What a Nanobody Needs to Hold a Micromonospora Acyl Carrier Protein

Target, acyl carrier protein from Micromonospora (possibly one domain of it): MKEIVRGCMDSPSLDLQPDTDLWAAGITSMQVVRVMIAVEEEFEIELPEEVLTRETFTSVQAITQAVRELVAGESRVIGTSA
Starting binder, a nanobody, with both chains numbered sequentially from their first residue: QVQLVESGGGLVQAGGSLRLSCAASGFTGIVWRMEWYRQAPGKEREGVARIYSDGHGTRYADSVKGRFTISRDNAKNTVYLQMNSLKPEDTAVYYCNVRTWSEFQLAYSYWGQGTQVTVSA

The predicted pose of the binder on its target:
Amino acid sequence: MKEIVRGCMDSPSLDLQPDTDLWAAGITSMQVVRVMIAVEEEFEIELPEEVLTRETFTSVQAITQAVRELVAGESRVIGTSA
Amino acid sequence: QVQLVESGGGLVQAGGSLRLSCAASGFTGIVWRMEWYRQAPGKEREGVARIYSDGHGTRYADSVKGRFTISRDNAKNTVYLQMNSLKPEDTAVYYCNVRTWSEFQLAYSYWGQGTQVTVSA
């Protein structure tokens, strides 16, 4: 996750930690969109609208947690779709 | 006011081709994902093709791989679906879907009204 965010922000000198506040570090809406695309491609997932919040993109840790919850939920969707 | 206008549908013989267009306007967020879906009578709507706004990364349903190509024109804010080697099974209403995001508006998903594609045997 950290390397995806680093690449999308084009900030090679940024000290990016799991809890670094990305908004305070200057992440833009366009850069968030680049992260969203990279996450969907890398993890082969679909980000639902309810996770696409300002809070989700506050840190690498928040993004990682949102992706983990989606992956955990996919087994239910695949096995329980009626 | 957001508008999605699909065009290019019609009646075509099996083995023929059609090109669908979806012209998008009026967005206040950043367009990041554009898709074509289809729905045949009595069936659930299914995803057909996806393209991301950076022009990279495409996805296709297995049933259309090698026959359909999604593309976009950034300057016209338009997405296309080139449909080749059409089969009767491709008969459906085809819908354009556009997803936007911004820090102020957050996520939105917009649908067109659909364009009919009919493939005769």
């Amino acid at each position: 996750m950290k390397e995806i965010v680093r690449g999308c922000m084009d900030s090679p000198s940024l000290d990016l930690q799991p809890d670094t506040d990305l908004w305070a570090a200057g992440i833009t809406s366009m850069q968030v969109v680049r992260v969203m695309i990279a996450v969907e491609e890398e993890f082969e997932i679909e980000l639902p609208e309810e996770v696409l919040t300002r809070e989700t993109f506050t840190s690498v840790q928040a993004i990682t947690q949102a992706v983990r919850e989606l992956v955990a939920g996919e087994s239910r969707v695949i096995g329980t779709s009626a | 006011q957001v508008q999605l206008v699909e065009s290019g549908g019609g009646l075509v013989q099996a083995g023929g081709s059609l090109r669908l267009s979806c012209a998008a306007s009026g967005f206040t967020g950043i367009v990041w994902r554009m898709e074509w879906y289809r729905q045949a009578p009595g069936k659930e709507r299914e995803g057909v093709a996806r393209i991301y706004s950076d022009g990279h990364g495409t996805r296709y349903a297995d049933s259309v791989k090698g026959r359909f190509t999604i593309s976009r024109d950034n300057a016209k804010n338009t997405v296309y679906l080139q449909m080749n080697s059409l089969k009767p099974e491709d008969t459906a209403v085809y819908y354009c879907n556009v997803r936007t995001w911004s820090e102020f508006q957050l996520a939105y998903s917009y649908w067109g009204q659909g364009t009919q594609v009919t493939v005769s045997a």

Every structure and every binding outcome described here comes from computer models, not from laboratory measurement.

Take the starting binder and make three mutations: Tyr52→Phe, Asp54→Ile and Tyr108→Glu. In CDR2, Tyr52 touches target Ile37, Glu40 and Glu41 and hydrogen-bonds to Glu40, while Asp54 sits near the like-charged Glu41. Tyr108, in CDR3, only grazes Glu49. Does the binder gain or lose?
Prediction: predicted affinity rises, and all three mutations carry forward as the current lead. Phe52 keeps its three contacts without the hydrogen bond, Ile54 now touches Ile37, and Glu108 still grazes Glu49. Removing a negative charge from beside Glu41 may contribute, but the mutations are not separated.

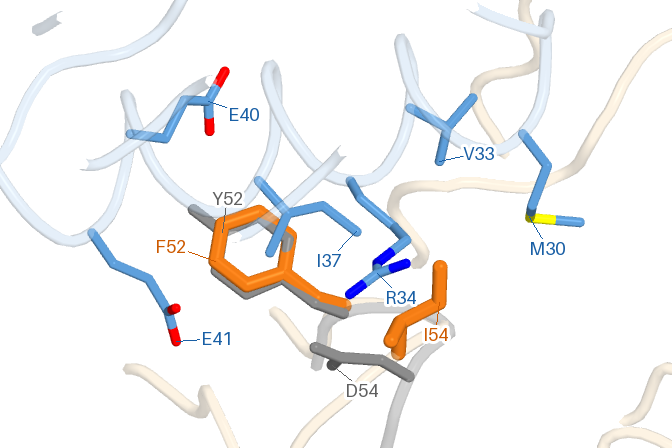
Close-up of Tyr52→Phe and Asp54→Ile near target Met30, Val33, Arg34, Ile37, Glu40 and Glu41, with the old side chains gray, the new ones orange and the target's residues blue. The close-ups each come from a single predicted structure, whose polar contacts are dashed; the text counts only contacts that most of the models share.

Now mutate two CDR3 residues of the current lead: Arg99→Met and Ser109→Leu. Arg99 forms a salt bridge with target Glu46; Ser109 has only marginal contact with Glu49. What does trading charge and polarity for nonpolar side chains do?
Prediction: this design is a better predicted binder and becomes the current lead. Met99 lies against Glu49 and Leu52. Leu109 touches Glu49, and its backbone hydrogen-bonds there too. The added nonpolar contact may outweigh the lost salt bridge, though the two effects cannot be told apart.

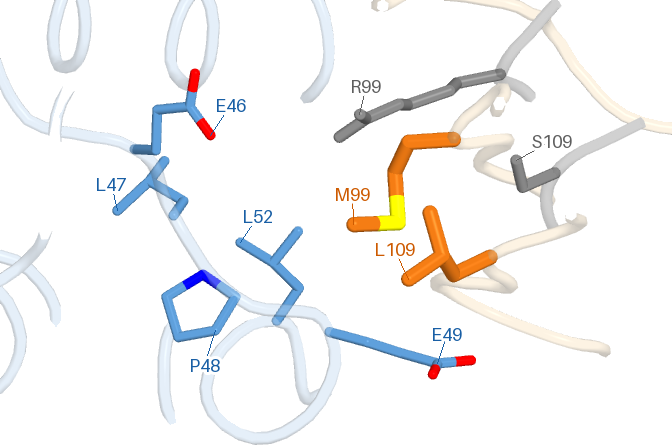
Close-up of Arg99→Met and Ser109→Leu near target Glu46, Leu47, Pro48, Glu49 and Leu52.

The next design combines Phe52→Gly in CDR2 with Trp101→Tyr in CDR3. Phe52 covers Ile37, Glu40 and Glu41; Trp101 reaches Ser29, Val32, Val33, Met36, Leu52 and Phe57. How much depends on these two rings?
Prediction: computed binding goes down by a large margin, so the current lead stays. The model no longer places either new residue reliably, and no contacts can be read. Losing aromatic bulk at both positions is a plausible cause, but neither mutation can be blamed alone.

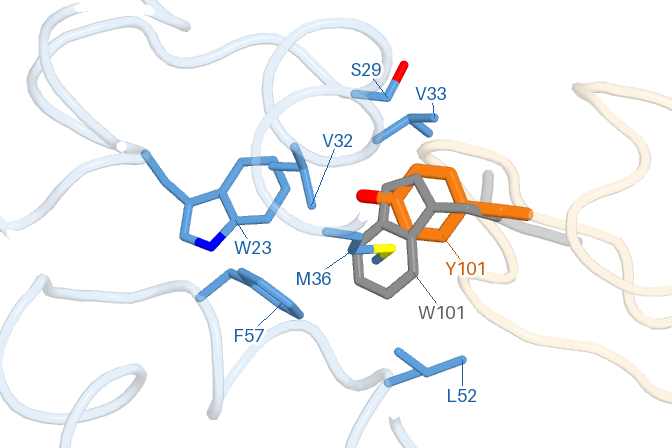
Close-up of Trp101→Tyr near target Trp23, Ser29, Val32, Val33, Met36, Leu52 and Phe57.

What if the two newer CDR3 residues turn polar, with Met99→His and Leu109→Asn? Met99 rests on Glu49 and Leu52, and Leu109 holds Glu49 by side-chain contact and a backbone hydrogen bond.
Prediction: the pair is expected to hurt, and the current lead is kept. His99 has no lasting contact with the target, while Asn109 keeps only a hydrogen bond to Glu49. Less nonpolar contact probably costs more than the polar groups return.

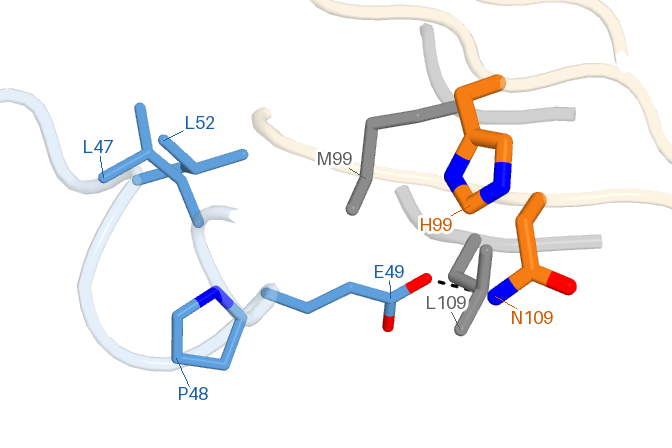
Close-up of Met99→His and Leu109→Asn near target Leu47, Pro48, Glu49 and Leu52.

Consider Ile30→Val in CDR1 with Leu106→Tyr in CDR3. Ile30 touches Ser29, Met30 and Val33; Leu106 touches Thr53 and Arg54. Does a slightly smaller residue at one site and a larger one at the other matter?
Prediction: predicted affinity is about level, and the current lead remains. Val30 keeps only Met30, and Tyr106 only Arg54. These losses look unfavorable, so the contacts do not explain why the result holds steady.

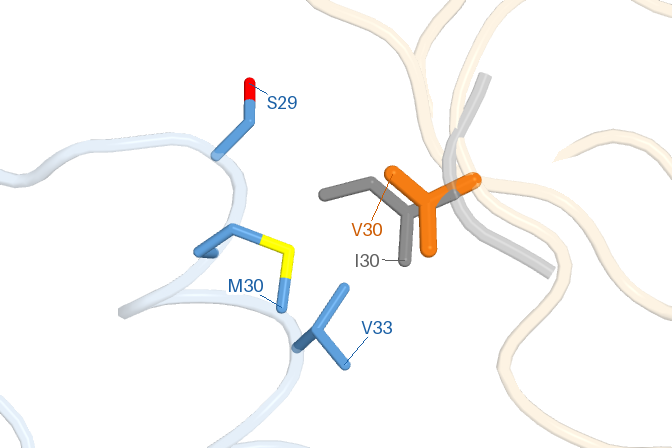
Close-up of Ile30→Val near target Ser29, Met30 and Val33.

Target Glu40 and Glu41 seem to invite a positive charge. Try Phe52→Arg, together with Glu103→Ser in CDR3. Phe52 lies against Ile37 and both glutamates; the backbone of Glu103 hydrogen-bonds to Ser29. Do the new charges pay?
Prediction: this is a far poorer predicted binder, and the current lead stands. Arg52 does form salt bridges with Glu40 and Glu41 and still touches Ile37, but Ser103 makes no steady contact. Salt bridges here may not repay what the two mutations remove.

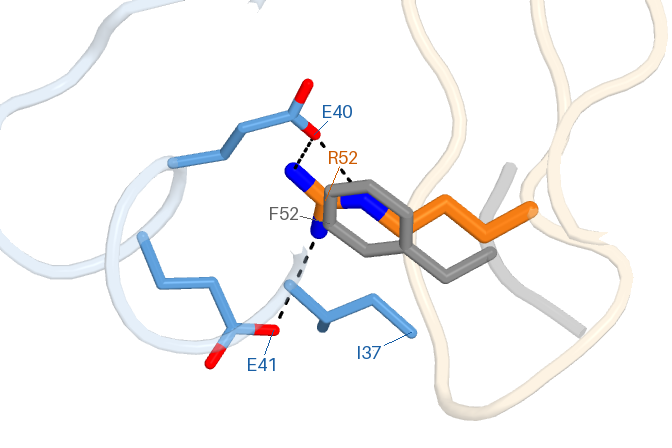
Close-up of Phe52→Arg near target Ile37, Glu40 and Glu41.

Three mutations come next: Gly47→Ile and Ala49→Ser in the framework, and Ile54→Ser in CDR2. Gly47 and Ala49 make slight contact with target Ile78, while Ile54 rests against Ile37. Can this edge of the interface be rebuilt?
Prediction: computed binding goes down sharply, leaving the current lead in place. None of the three new residues is placed reliably. Polar Ser54 suits Ile37 less well than isoleucine does, but the model cannot show which mutation does the damage.

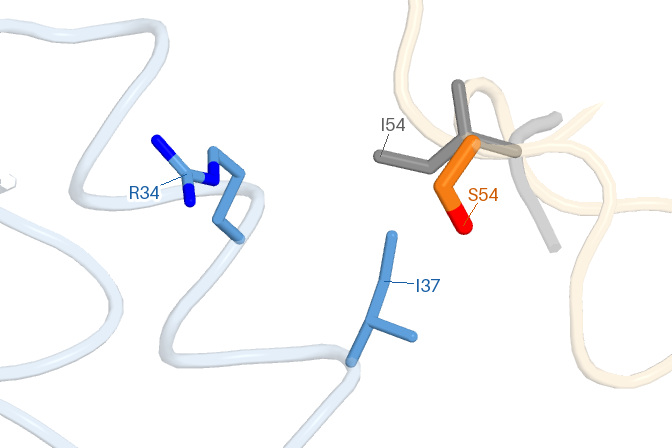
Close-up of Ile54→Ser near target Arg34 and Ile37.

Would extra nonpolar bulk help? This design has Gly47→Phe, Glu103→Val and Ala107→Leu. Gly47 skims Ile78, Glu103 hydrogen-bonds through its backbone to Ser29, and Ala107 touches Leu52.
Prediction: predicted affinity falls, and the current lead is unchanged. Val103 gains Trp23 and Arg54 and keeps the backbone bond; Leu107 adds Glu49. Phe47, however, finds no steady partner, and the whole binder shifts on the target. The added bulk may not fit the original arrangement.

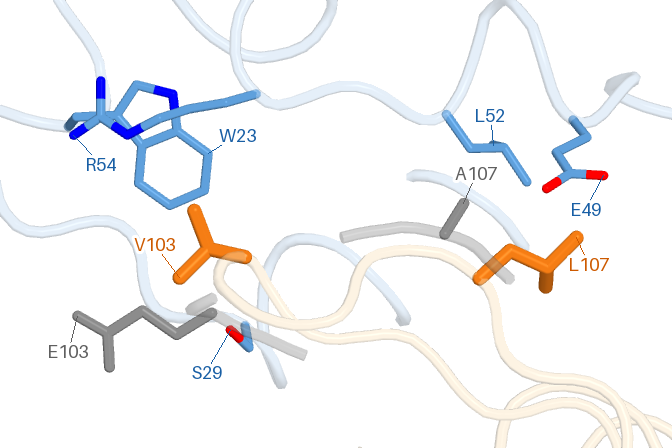
Close-up of Glu103→Val and Ala107→Leu near target Trp23, Ser29, Glu49, Leu52 and Arg54.

Return to positions 30 and 106, this time with Ile30→Pro and Leu106→Ile. The residues replaced touch Ser29, Met30 and Val33 in one case, and Thr53 and Arg54 in the other. Is any nonpolar residue good enough?
Prediction: the pair is expected to hurt badly, so the current lead stays. Neither Pro30 nor Ile106 keeps a steady contact. Proline's rigid backbone may not suit CDR1 here, though Ile106 could share the blame.

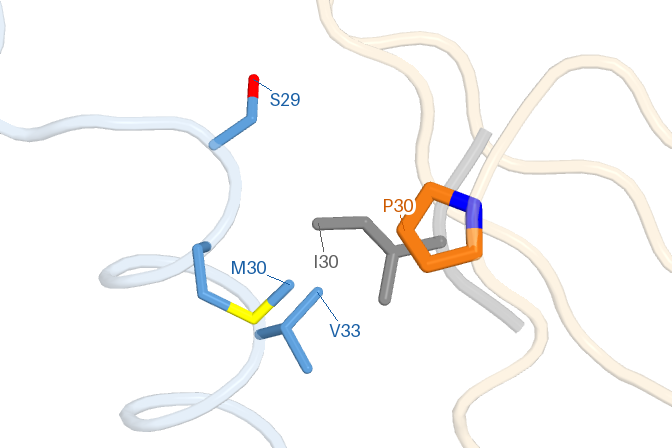
Close-up of Ile30→Pro near target Ser29, Met30 and Val33.

Now reverse a charge with Arg50→Glu in CDR2, and add one with Ser102→Arg in CDR3. Arg50 lies at the fringe of Glu40, Glu46 and Ile78; Ser102 lightly meets Ser29. What follows?
Prediction: computed binding goes down a great deal, and the current lead holds. Glu50 touches Ile78 but sits near the like charges of Glu40 and Glu46, a likely source of repulsion. Arg102 finds no steady contact.

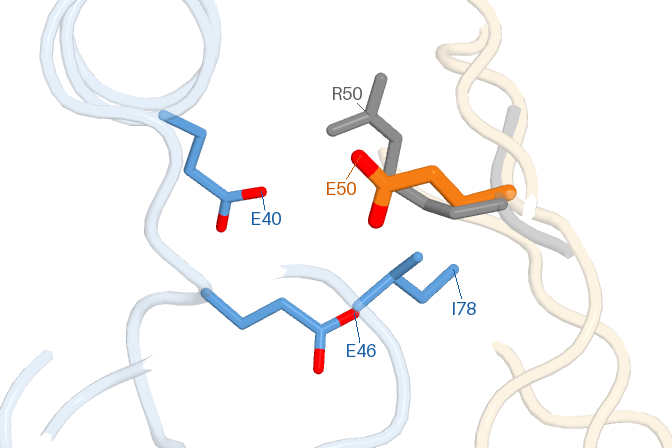
Close-up of Arg50→Glu near target Glu40, Glu46 and Ile78.

Is there room for small or large additions at the margins? The mutations are Val48→Ile in the framework, beside Ile78, and Ser102→Trp in CDR3, beside Ser29. Both original residues make only light contact.
Prediction: this design is a poorer predicted binder, and the current lead remains. Ile48 still only skims Ile78, and Trp102 makes no lasting contact. The backbone bond from Glu103 to Ser29 also disappears, perhaps because the large Trp102 disturbs its neighbor.

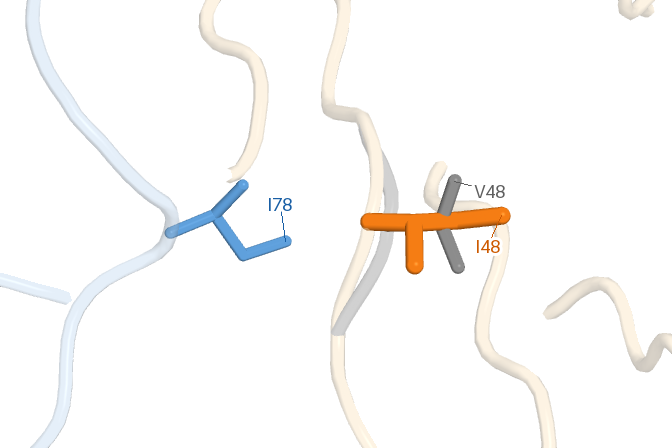
Close-up of Val48→Ile near target Ile78.

Combine Arg50→Tyr with Trp101→Tyr. Arg50 sits loosely near Glu40, Glu46 and Ile78, while Trp101 spans Ser29, Val32, Val33, Met36, Leu52 and Phe57. Can two tyrosines serve?
Prediction: predicted affinity falls steeply, and the current lead is retained. Neither tyrosine has a reliable position, so there are no contacts to interpret. A smaller ring at 101 may matter, but position 50 changed too.

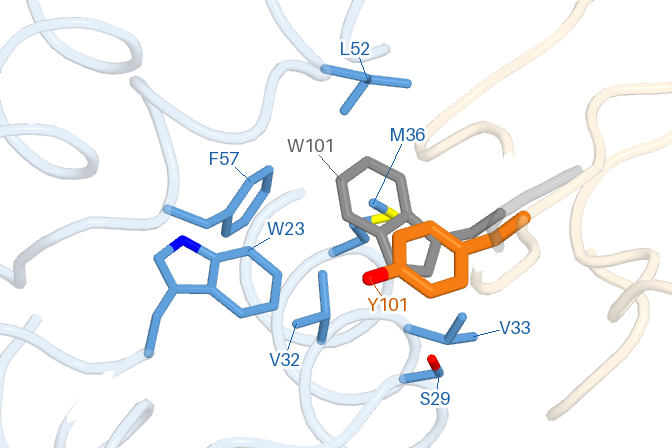
Close-up of Trp101→Tyr near target Trp23, Ser29, Val32, Val33, Met36, Leu52 and Phe57.

Next, shorten two CDR3 side chains: Glu103→Asp and Leu106→Gly. Glu103 bonds to Ser29 through its backbone; Leu106 touches Thr53 and Arg54. Does less side chain mean less binding?
Prediction: predicted affinity rises, and both mutations join the current lead. Asp103 touches Trp23 and Ser29, hydrogen-bonds to Ser29, and bonds to Arg54 through its backbone. Gly106 only grazes Leu52 and Thr53, but Trp101 gains Trp23 and Thr53, and Ala107 forms a backbone-to-backbone bond with Leu52. The smaller residues may allow a closer fit, with credit shared between them.

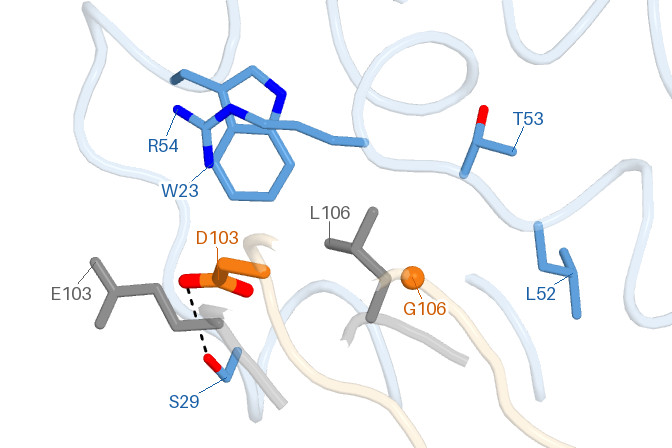
Close-up of Glu103→Asp and Leu106→Gly near target Trp23, Ser29, Leu52, Thr53 and Arg54.

From this lead, try Gly47→Met, Phe52→His and Asp103→Tyr. Gly47 brushes Ile78, Phe52 covers Ile37, Glu40 and Glu41, and Asp103 has the contacts just described. Can new partners replace the old ones?
Prediction: the trio is expected to hurt, and the current lead stays. His52 hydrogen-bonds to Glu40 and Glu41, and Tyr103 touches Trp23 and Arg54, but the bonds from position 103 to Ser29 and Arg54 are gone. That loss may contribute.

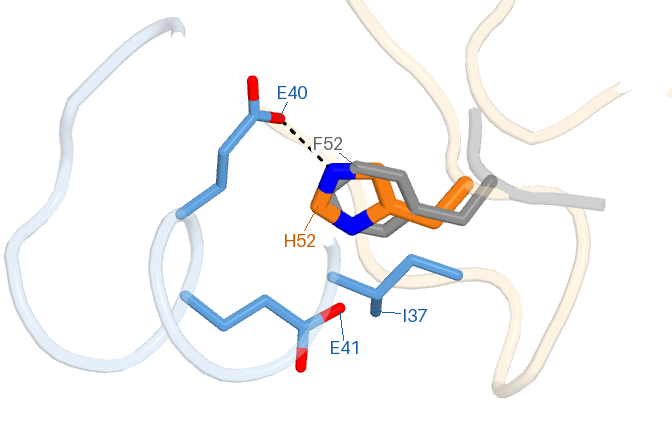
Close-up of Phe52→His near target Ile37, Glu40 and Glu41.

Suppose Ala49→Trp and Trp101→Met are made together. Ala49 lightly meets Ile78; Trp101 now touches Trp23, Ser29, Val32, Val33, Met36, Leu52, Thr53 and Phe57. Is a flexible nonpolar chain a fair substitute at 101?
Prediction: computed binding drops heavily, and the current lead is kept. Neither new residue is placed with confidence. Methionine lacks tryptophan's broad aromatic surface, but a bulky Trp49 may be equally at fault.

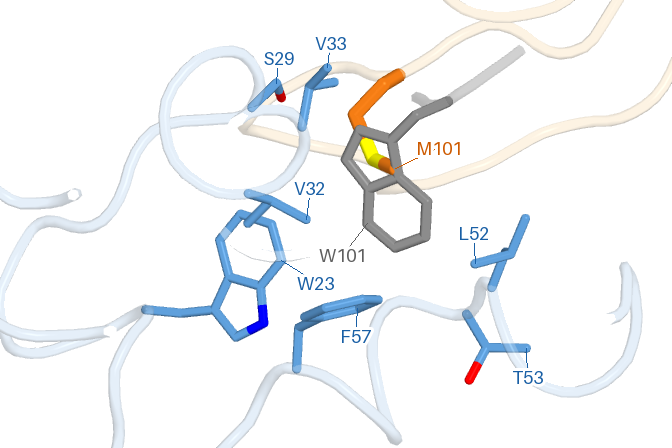
Close-up of Trp101→Met near target Trp23, Ser29, Val32, Val33, Leu52, Thr53 and Phe57.

Here the mutations are Phe52→Tyr, Trp101→Tyr and Leu109→Ser. Phe52 and Trp101 have the contacts already given, and Leu109 holds Glu49 by side chain and backbone. What survives?
Prediction: this is a much poorer predicted binder, and the current lead stands. Tyr52 keeps its contacts and gains a hydrogen bond to Glu40. Tyr101 retains Ser29, Val32, Val33 and Met36 but loses Trp23, Leu52, Thr53 and Phe57, and Ser109 only skims Glu49. Smaller side chains at 101 and 109 probably leave less contact.

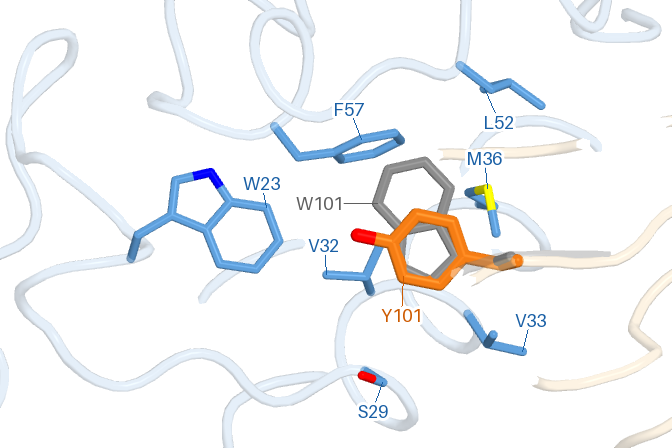
Close-up of Trp101→Tyr near target Trp23, Ser29, Val32, Val33, Met36, Leu52 and Phe57.

Does a ring suit CDR1 position 30? Test Ile30→Phe with Gly47→Glu. Ile30 touches Ser29, Met30 and Val33, and Gly47 lies at the edge of Ile78.
Prediction: predicted affinity falls, so the current lead does not change. Phe30 loses Val33, while Glu47 sits near the like-charged Glu46. Repulsion there is a reasonable suspicion, not a proven cause.

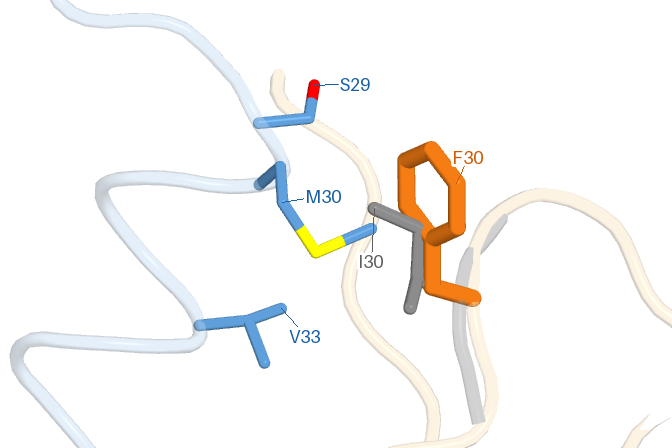
Close-up of Ile30→Phe near target Ser29, Met30 and Val33.

Finally, alter three CDR3 residues: Gly106→Tyr, Glu108→Val and Leu109→Arg. Gly106 skims Leu52 and Thr53, Glu108 skims Glu49, and Leu109 holds Glu49. Would a positive charge opposite Glu49 be better?
Prediction: computed binding goes down markedly, and the current lead survives. Arg109 does form a salt bridge with Glu49, but the backbone bond is lost, Val108 has no steady contact, and Tyr106 gains nothing. The new charge pair evidently does not offset the rest in the model.

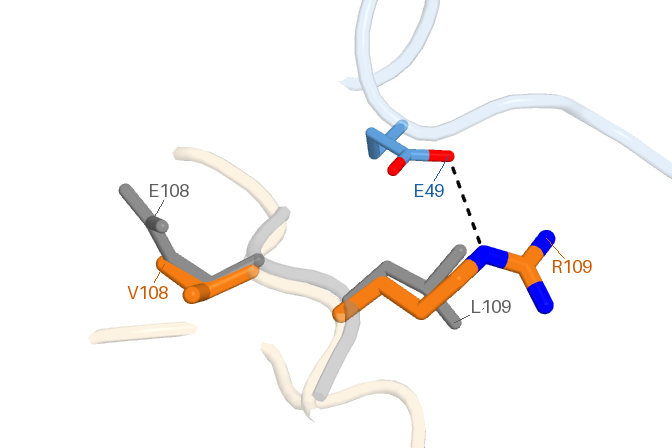
Close-up of Leu109→Arg and Glu108→Val near target Glu49.

The overall best is therefore the design that took up Glu103→Asp and Leu106→Gly, on top of Tyr52→Phe, Asp54→Ile, Tyr108→Glu, Arg99→Met and Ser109→Leu. It is a far better predicted binder than the starting one: QVQLVESGGGLVQAGGSLRLSCAASGFTGIVWRMEWYRQAPGKEREGVARIFSIGHGTRYADSVKGRFTISRDNAKNTVYLQMNSLKPEDTAVYYCNVMTWSDFQGAELYWGQGTQVTVSA

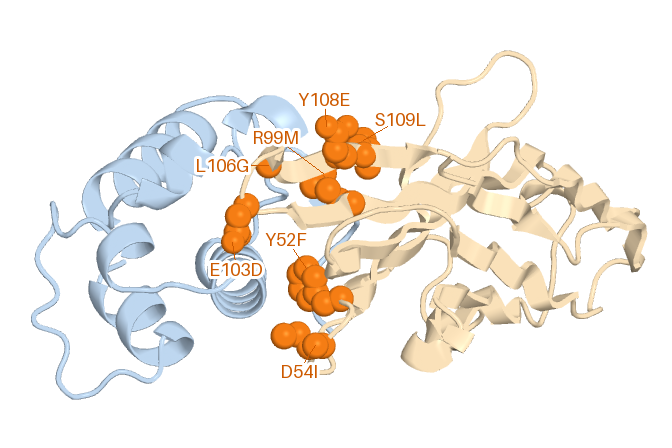
The whole final complex, with the target pale blue, the binder pale orange and the side chains that differ from the start shown as orange spheres.

What does this target want from a binder? The predictions favor a large aromatic residue at 101, where tryptophan spans Trp23, Val32, Val33, Met36, Leu52 and Phe57; every design with tyrosine or methionine there fares far worse, always alongside other mutations. They favor phenylalanine at 52 and a nonpolar residue at 54, both against Ile37. At 30, isoleucine or valine appears suitable, while proline and phenylalanine occur only in poorer designs. Leucine at 109 and methionine at 99 suit the region around Glu49, and aspartate at 103 suits Ser29 and Arg54.

Charge needs care. In the final model, Arg33 pairs with Glu40 and Arg59 with Glu44, so positive residues can help at those positions. Yet new salt bridges from 52 or 109 come with large predicted losses. Negative charge near Glu40, Glu41 and Glu46 is best avoided, as designs with Glu50 or Glu47 suggest. It is also wise to leave Gly47 and Ala49 small, since every replacement tried there sits in a poorer design. Because most mutations were tested in company, these are leanings of the model, not settled rules.